Nanobody recognition of a HesB-like domain-containing protein

The target is a HesB-like domain-containing protein, or possibly one domain of it, with this sequence: MGAILQITAAAAAELGRQASVAGTPGLMHLDLQHGHCEKHVIRLQPGHLSGRPVARADGVTLHAPEPQIELLQGLTLDYRSDISGGGFLILSSDQVRCCACGSAFSRH

Its site combines short stretches of strand with neighbouring loops and offers a mixture of hydrophobic side chains, polar groups and exposed backbone. The binder is a nanobody (VHH) that starts as: ELQLVESGGGLVQAGGSLTVSCAASGRTISNSLMGWSRQAPGKERELVAVIFDDGYTNYADTVKGRFTISRDNAKNTLYLQMNSLKPEDTAMYYCAADNPDDYDSDYWGQGTQVTVSG

Co-folded model of the target and the binder:
Amino acid sequence: MGAILQITAAAAAELGRQASVAGTPGLMHLDLQHGHCEKHVIRLQPGHLSGRPVARADGVTLHAPEPQIELLQGLTLDYRSDISGGGFLILSSDQVRCCACGSAFSRH
Amino acid sequence: ELQLVESGGGLVQAGGSLTVSCAASGRTISNSLMGWSRQAPGKERELVAVIFDDGYTNYADTVKGRFTISRDNAKNTLYLQMNSLKPEDTAMYYCAADNPDDYDSDYWGQGTQVTVSG
Repeated sequence: MGAILQITAAAAAELGRQASVAGTPGLMHLDLQHGHCEKHVIRLQPGHLSGRPVARADGVTLHAPEPQIELLQGLTLDYRSDISGGGFLILSSDQVRCCACGSAFSRH
Repeated sequence: ELQLVESGGGLVQAGGSLTVSCAASGRTISNSLMGWSRQAPGKERELVAVIFDDGYTNYADTVKGRFTISRDNAKNTLYLQMNSLKPEDTAMYYCAADNPDDYDSDYWGQGTQVTVSG
């Protein structure tokens, strides 16, 4: 499986925790929703089989909808427990702009 | 079009073992994500085992160590070996596969009933 999305250690740990709590067999699903402050908001939920694997770490496989793969290419998913209620975020870079809350992003 | 037909369900005593099978047709499953889901009466369907396109497997915590998913590419057939069965494993067991045309839904078989008495 080719790596489309990079995952930090903190994100991998939280993905594993959520998959275990949900009782899924190590499968989580990420999809991009329409954001208010930035174009995209990430949403994670227990996975189903459909979609494409975009990352695997710590016994968890993350899927995403096929039409969204190009938007995710080369991004890094992180998890921080100390921002605006805690949660997953895409790391800022020279190609990625994030809102102040950290939960939404746009690509330049 | 992919079709999935499950078989091998039945009544088994607690502590027993059973293998269920899923014959696939219309598409080769060797490079597909496949899984087994189950649904008990009055409960939501849950995915209990997956086998990935590269052969990596994973399991829900409730069945880990007791269930083994496997795939025979020559027979285009998916298996679930269930050991140390408990009454709470009683459910309709469904073979499931990725749907490349609709990422919000999976392909499903008709299911095979597994009943664990005891």

Residues are numbered sequentially along each chain, not by an antibody scheme. At the start, the binder's CDR2 meets target strand residues Leu27, Arg56 and Thr61, while CDR3 lies along the target loop from His48 to Ser50 and reaches Pro65. Binder Leu33 in CDR1 rests on target Leu49 and His63, and framework Leu47 on target Pro25 and Leu49. All structures, and all verdicts on whether a mutation strengthens, weakens or maintains binding, are computed rather than measured. Each variant is made from, and compared with, the best design so far, called the parent sequence.

1. D53W, in CDR2, is predicted to be severely damaging. Binder Asp53 has no steady contact with the target, and with tryptophan in its place the nanobody cannot be positioned reliably. The bulky indole may be hard to accommodate in the loop as it stands, though there are no contacts to confirm this.

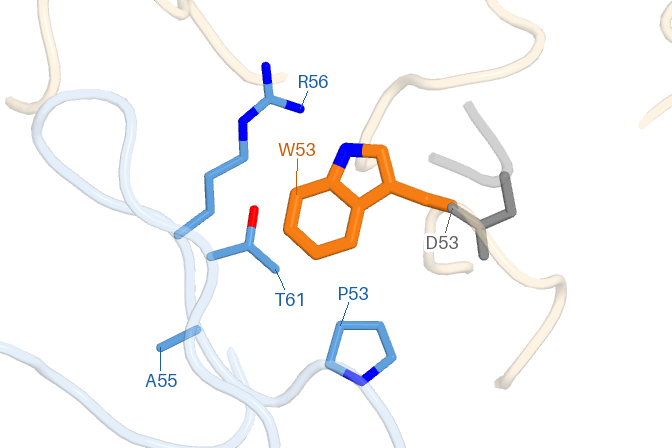
D53W is shown near target Pro53, Arg56 and Thr61, with the old side chain gray, the new one orange and target residues blue. Here and below, any dashes link polar atoms that lie close in one sampled model; some don't hold up in repeat predictions, and the text doesn't count them.

2. F52Q and D53W together rank better, and this variant becomes the parent sequence. Binder Phe52 lies against target Leu27 and Thr61, whereas Gln52 gives up Leu27 and both touches and hydrogen-bonds to Thr61. Binder Trp53 reaches target Met1 and Pro53. Elsewhere, binder Tyr103 gains target His29, while binder Leu47 and Val50 lose target Leu49. Since D53W alone fares badly, the tryptophan depends on the change beside it, perhaps because a slimmer, flexible neighbour lets it settle.

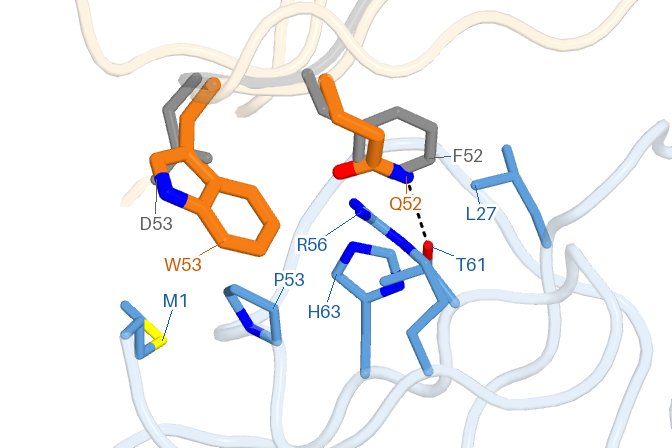
F52Q and D53W appear with target Met1, Leu27, Pro53 and Thr61.

3. With Q52D, computed binding goes down sharply. Binder Gln52 hydrogen-bonds to target Thr61, but the aspartate variant yields no dependable arrangement of the complex. Aspartate is shorter, charged and unable to donate a side-chain hydrogen bond, any of which could make it a poor partner here.

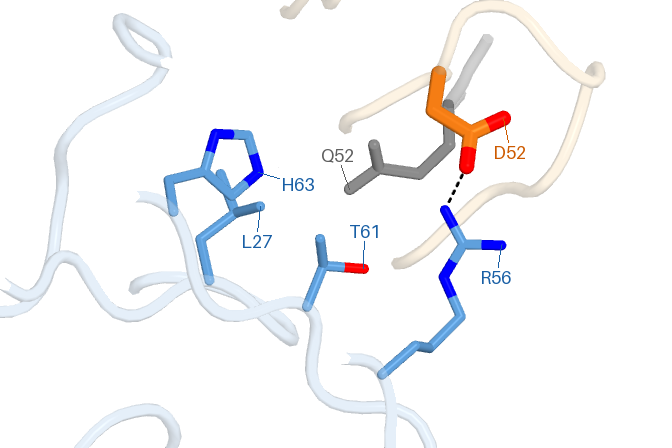
Q52D is drawn among target Leu27, Arg56, Thr61 and His63.

4. G35A, in CDR1, is predicted to be harmless, ranking about level with the parent sequence. Binder Gly35 only grazes target Leu49, and the added methyl group packs against it. Binder Val50 also gains target Leu27. There seems to be room for a small side chain, but the extra contact brings no clear benefit and glycine is retained.

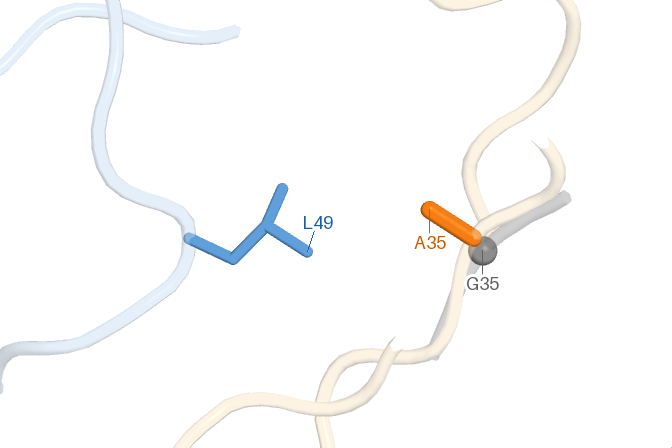
G35A is seen beside target Leu49.

5. The D54T variant is expected to be a much weaker binder. Asp54 in CDR2 forms a salt bridge with target Arg56, and with threonine there no convincing complex emerges. A hydroxyl can hydrogen-bond but cannot balance the arginine's positive charge, so loss of the ion pair is the likely cause.

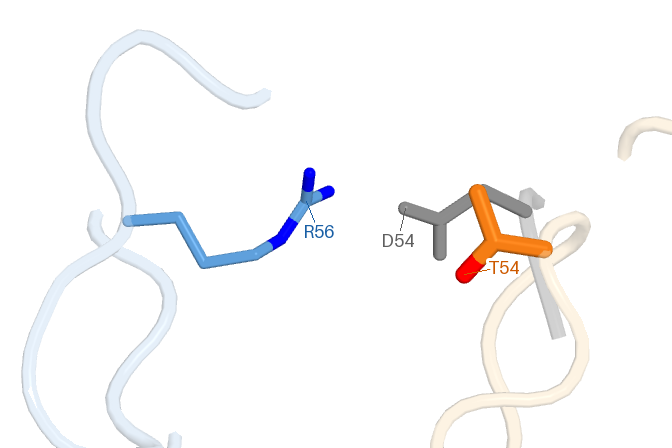
D54T is shown with target Arg56.

6. Y103L, in CDR3, ranks worse. Binder Tyr103 lies against target His29, Ser50, Gly51, Ala64 and Pro65 and hydrogen-bonds to the backbone of target Leu30. Leucine keeps the packing on Ser50 and Pro65 and bonds to Ser50 through its own backbone, but loses the rest. Hydrophobicity alone apparently cannot replace a long, flat ring with a polar tip.

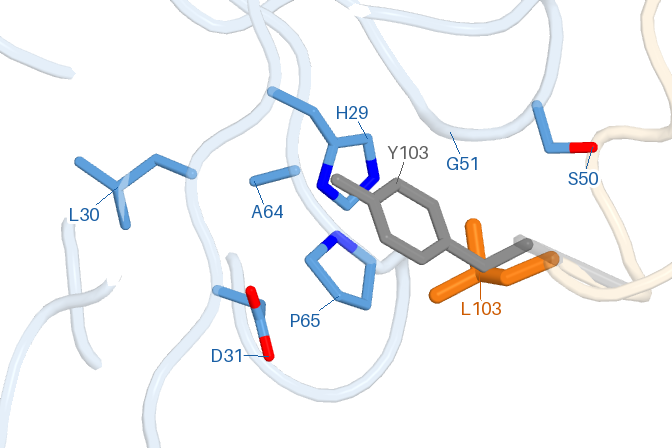
Y103L appears with target His29, Leu30, Ser50 and Pro65.

7. Q52Y is predicted to be very harmful. It replaces the binder amide that bonds to target Thr61, and the variant's placement on the target is left uncertain. The result echoes the first variant, where phenylalanine precedes binder Trp53, and suggests that an aromatic ring is too bulky or rigid beside the tryptophan, even when it carries a hydroxyl.

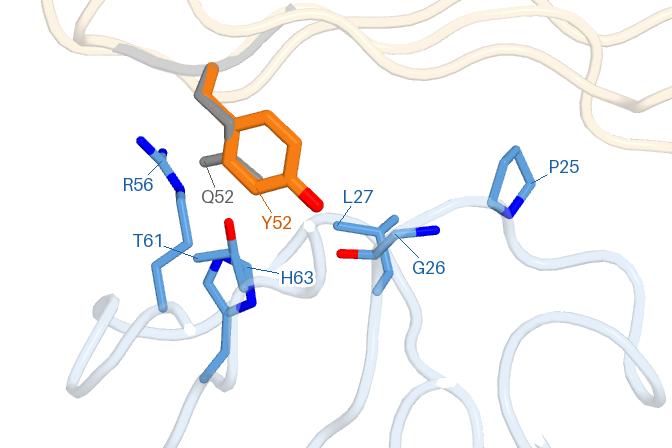
The Q52Y variant is laid onto the parent's pose, near target Leu27, Thr61 and His63.

8. Computed binding goes down with Y103Q. Of the broad surface covered by binder Tyr103, glutamine keeps only target Pro65, and the bond to the backbone of target Leu30 disappears. As with leucine, binder Trp53 also loses target Met1. A flexible polar side chain thus seems no more able than an aliphatic one to stand in for the ring.

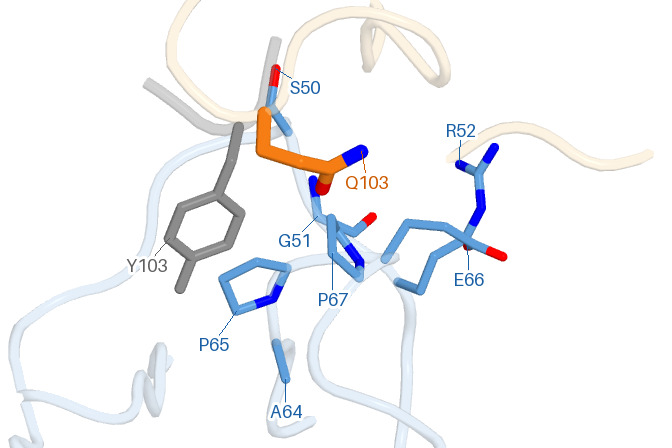
Y103Q is drawn with target Ser50, Gly51, Ala64 and Pro65.

9. W53N with Y56W, both in CDR2, ranks far worse. Binder Asn53 makes no lasting contact where tryptophan meets target Met1 and Pro53, and binder Gln52 no longer packs against target Thr61. Binder Trp56 touches target Arg56 and Gly59 just as tyrosine does. The contacts point toward position 53, although the paired mutations cannot be judged separately.

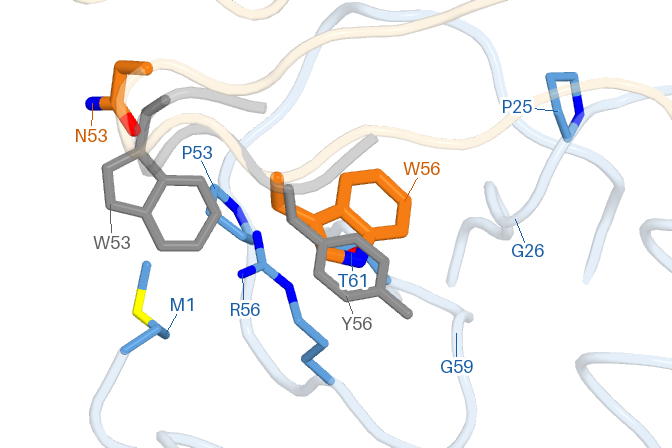
W53N and Y56W are shown with target Met1, Pro53, Arg56 and Gly59.

10. Y103N is predicted to be highly damaging. The parent's tyrosine spans target His29, Ser50 and Pro65, while the asparagine variant has no trustworthy pose. Asparagine is shorter than glutamine and less hydrophobic than leucine, so it plausibly makes up for even less of the missing ring.

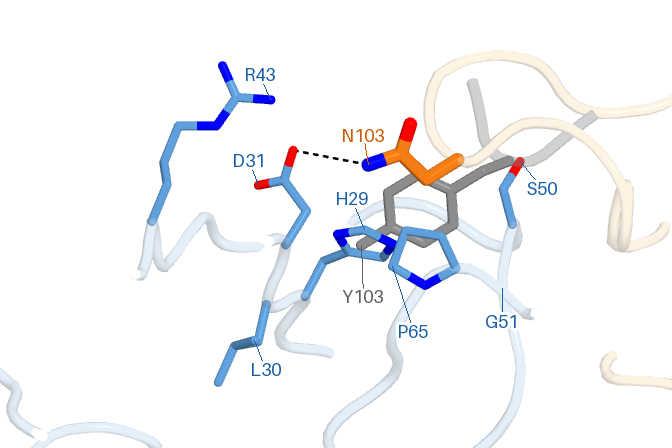
Y103N is seen among target His29, Leu30, Ser50 and Pro65.

11. D106E, in CDR3, is predicted to be strongly advantageous and is carried forward in the new parent sequence. Like aspartate, binder Glu106 lies against target His48 and Leu49 and bonds to the Leu49 backbone. Hydrogen bonds to target Ser50 from binder positions 99, 105 and 106 are lost, as is the packing of binder Asp98 on target Leu49. In exchange, binder Leu33 gains target Ser50, and binder Val50 gains target Leu27 and Leu49. The extra methylene may let the nanobody sit so that improved packing outweighs the lost bonds.

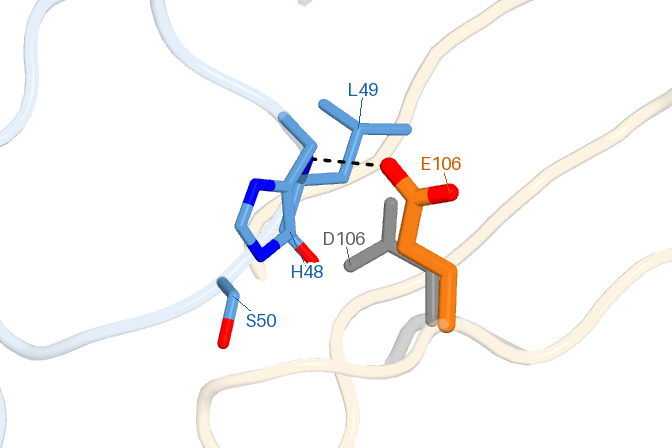
D106E appears beside target His48, Leu49 and Ser50.

12. Combining V50T and Y56L in CDR2 is expected to give a much weaker binder. Binder Val50 packs against target Leu27 and Leu49, whereas threonine only brushes target Pro25 and Leu27. Binder Leu56 still meets target Arg56 and Gly59, but binder Leu33 and Leu47 lose contacts. A hydroxyl may be unwelcome on this hydrophobic patch, though removal of the tyrosine ring could also contribute.

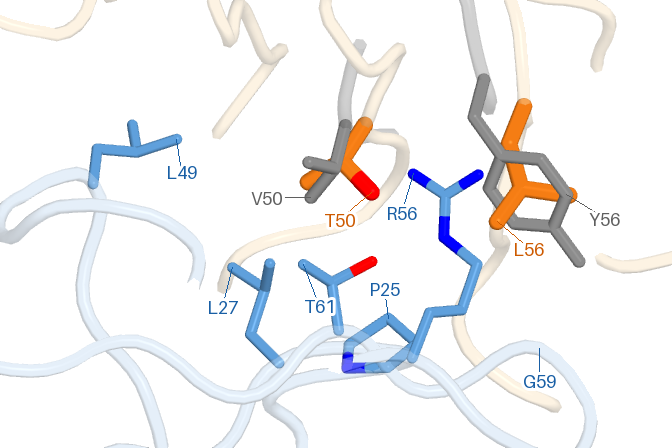
V50T and Y56L are drawn with target Pro25, Leu27, Leu49, Arg56 and Gly59.

13. When L33I in CDR1 is paired with N58T in CDR2, computed binding goes down steeply. In the parent, binder Leu33 touches target Leu49, Ser50 and His63, and binder Asn58 rests on target Pro25 and Gly26 while bonding to the backbone of Gly59. The variant sits differently, with its Ile33 against target Met1, Gly2 and Ala3 and its Thr58 scarcely reaching target Gln73. Both new side chains branch close to the backbone, which may spoil the original fit, but neither can be singled out.

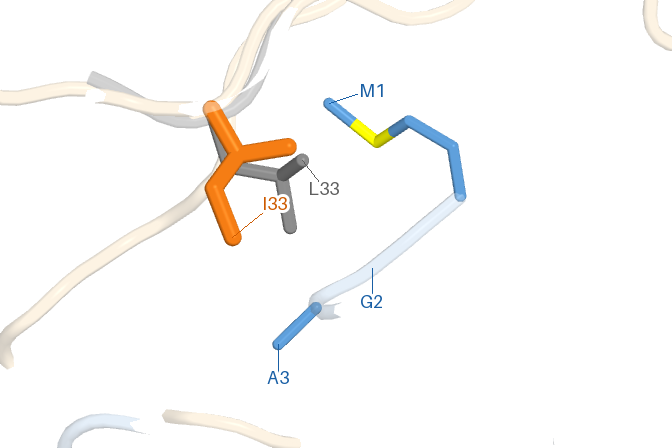
L33I is shown near target Met1, Gly2 and Ala3, with the parent binder laid onto the variant's pose.

14. W53V ranks far worse. In the current parent, binder Trp53 covers target Met1, Pro53 and Arg56, but valine finds no steady partner. The nanobody shifts, and its Tyr103 loses target His29. This single mutation isolates the value of the tryptophan, which probably lies in its reach and broad surface as well as its hydrophobicity.

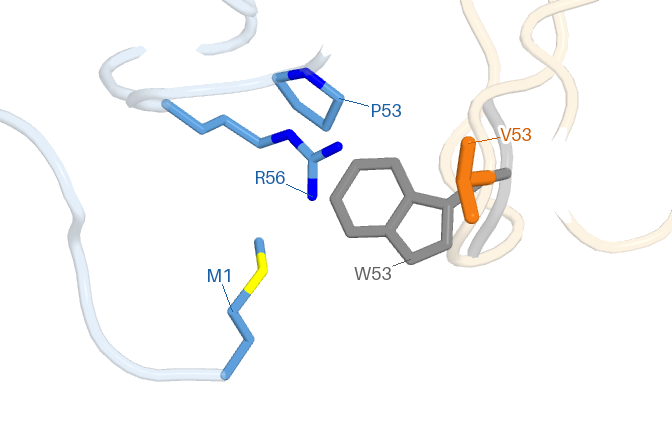
W53V appears with target Met1, Pro53 and Arg56.

15. G55D in CDR2 with E106D in CDR3 is predicted to be harmful. Binder position 55 has no stable target contact before or after. With aspartate back at 106, the CDR3 hydrogen bonds to target Ser50 return, while binder Leu33 loses Ser50, binder Val50 loses target Leu49 and binder Gln52 loses a bond to target His63. This largely reverses the exchange in variant 11, although the share owed to G55D is unknown.

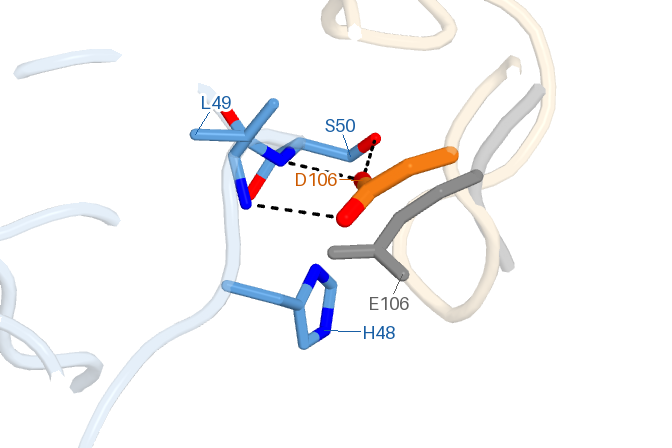
E106D is seen with target His48, Leu49 and Ser50.

16. The CDR3 pair D98L and D102T is predicted to be severely damaging. Binder Asp98 only skims target Leu49 and Ser50, and binder Asp102 only Ser50, yet the variant cannot be placed with confidence. Such light contacts do not explain the result. One or both aspartates may support the loop's shape or charge balance.

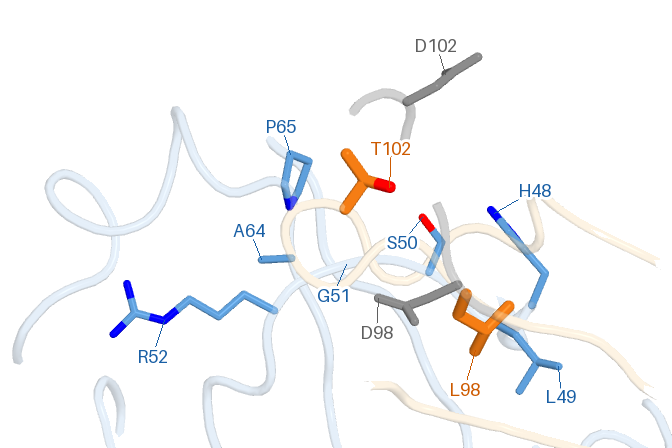
The variant carrying D98L and D102T is laid onto the parent's pose, near target His48, Leu49, Ser50 and Gly51.

17. N99S with E106D, both in CDR3, ranks far worse. Binder Asn99 hardly meets target Leu49, whereas Ser99 bonds through its backbone to target Ser50, which binder Ser105 and Asp106 also engage again. Meanwhile binder Leu33, Val50 and Trp53 lose target Ser50, Leu49 and Arg56, respectively. Added hydrogen bonds again seem not to repay lost packing, though the cost cannot be divided between the mutations.

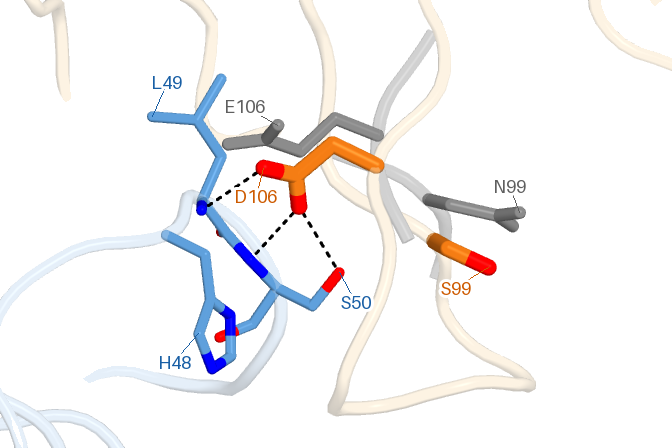
N99S and E106D are drawn beside target His48, Leu49 and Ser50.

18. The variant with D54Q in CDR2 and A96L in CDR3 is expected to be a far weaker binder. No reliable model of its complex is obtained. Glutamine removes the charge that pairs with target Arg56, as threonine does in variant 5. Leucine may also crowd the space around binder Ala96, which lies just within reach of target Leu49, so either mutation could be responsible.

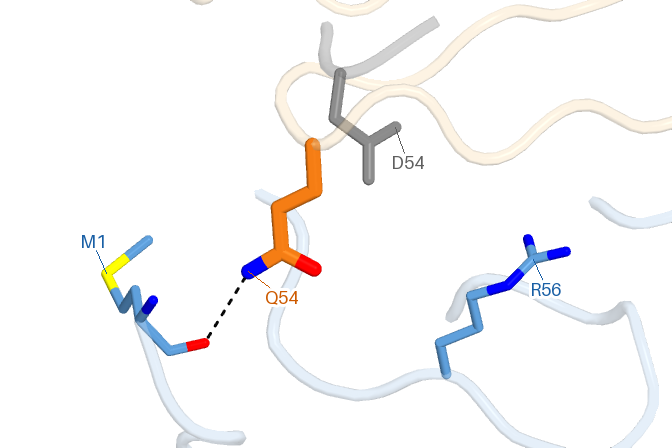
D54Q is shown with target Met1 and Arg56.

The best design overall is variant 11, which carries F52Q, D53W and D106E. It ranks far better than the start, and its interface is predicted with moderate confidence. Its sequence is: ELQLVESGGGLVQAGGSLTVSCAASGRTISNSLMGWSRQAPGKERELVAVIQWDGYTNYADTVKGRFTISRDNAKNTLYLQMNSLKPEDTAMYYCAADNPDDYDSEYWGQGTQVTVSG

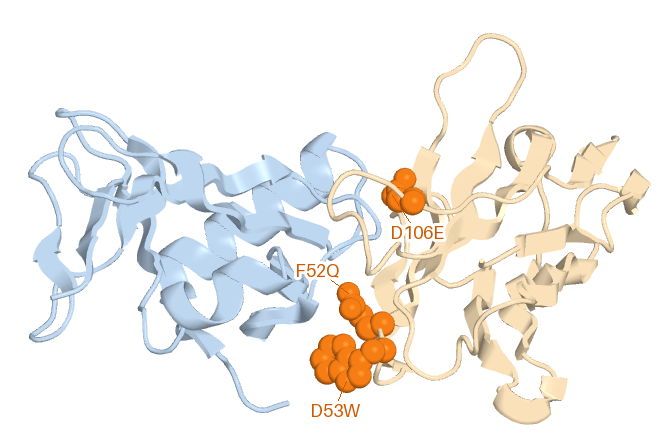
The whole final complex is shown with the target pale blue, the binder pale orange and the side chains that differ from the start as orange spheres.

Against this target, the predictions favor a closely matched run of residues in CDR2. Binder position 52 does best with glutamine, whose neutral amide bonds to target Thr61 and His63. Next to it, position 53 calls for a large aromatic, tryptophan, over target Met1, Pro53 and Arg56, and position 54 for a negative charge to pair with Arg56. In CDR3, they favor tyrosine at 103, spanning target His29 to Pro65, and glutamate over aspartate at 106, against target His48 and Leu49. Binder Leu33 and Val50 supply hydrophobic packing around target Leu49, while binder Tyr56 and Asn58 meet target Gly59 and nearby residues. These supporting positions appear worth keeping, as do binder Asp98 and Asp102, although the evidence for them comes only from paired mutations.

The predictions disfavor an aromatic ring or aspartate at binder position 52 beside Trp53, smaller side chains at 53 or 103, and loss of the charge at 54. They also caution against adding hydrogen bonds to target Ser50 at the expense of packing across the rest of the site.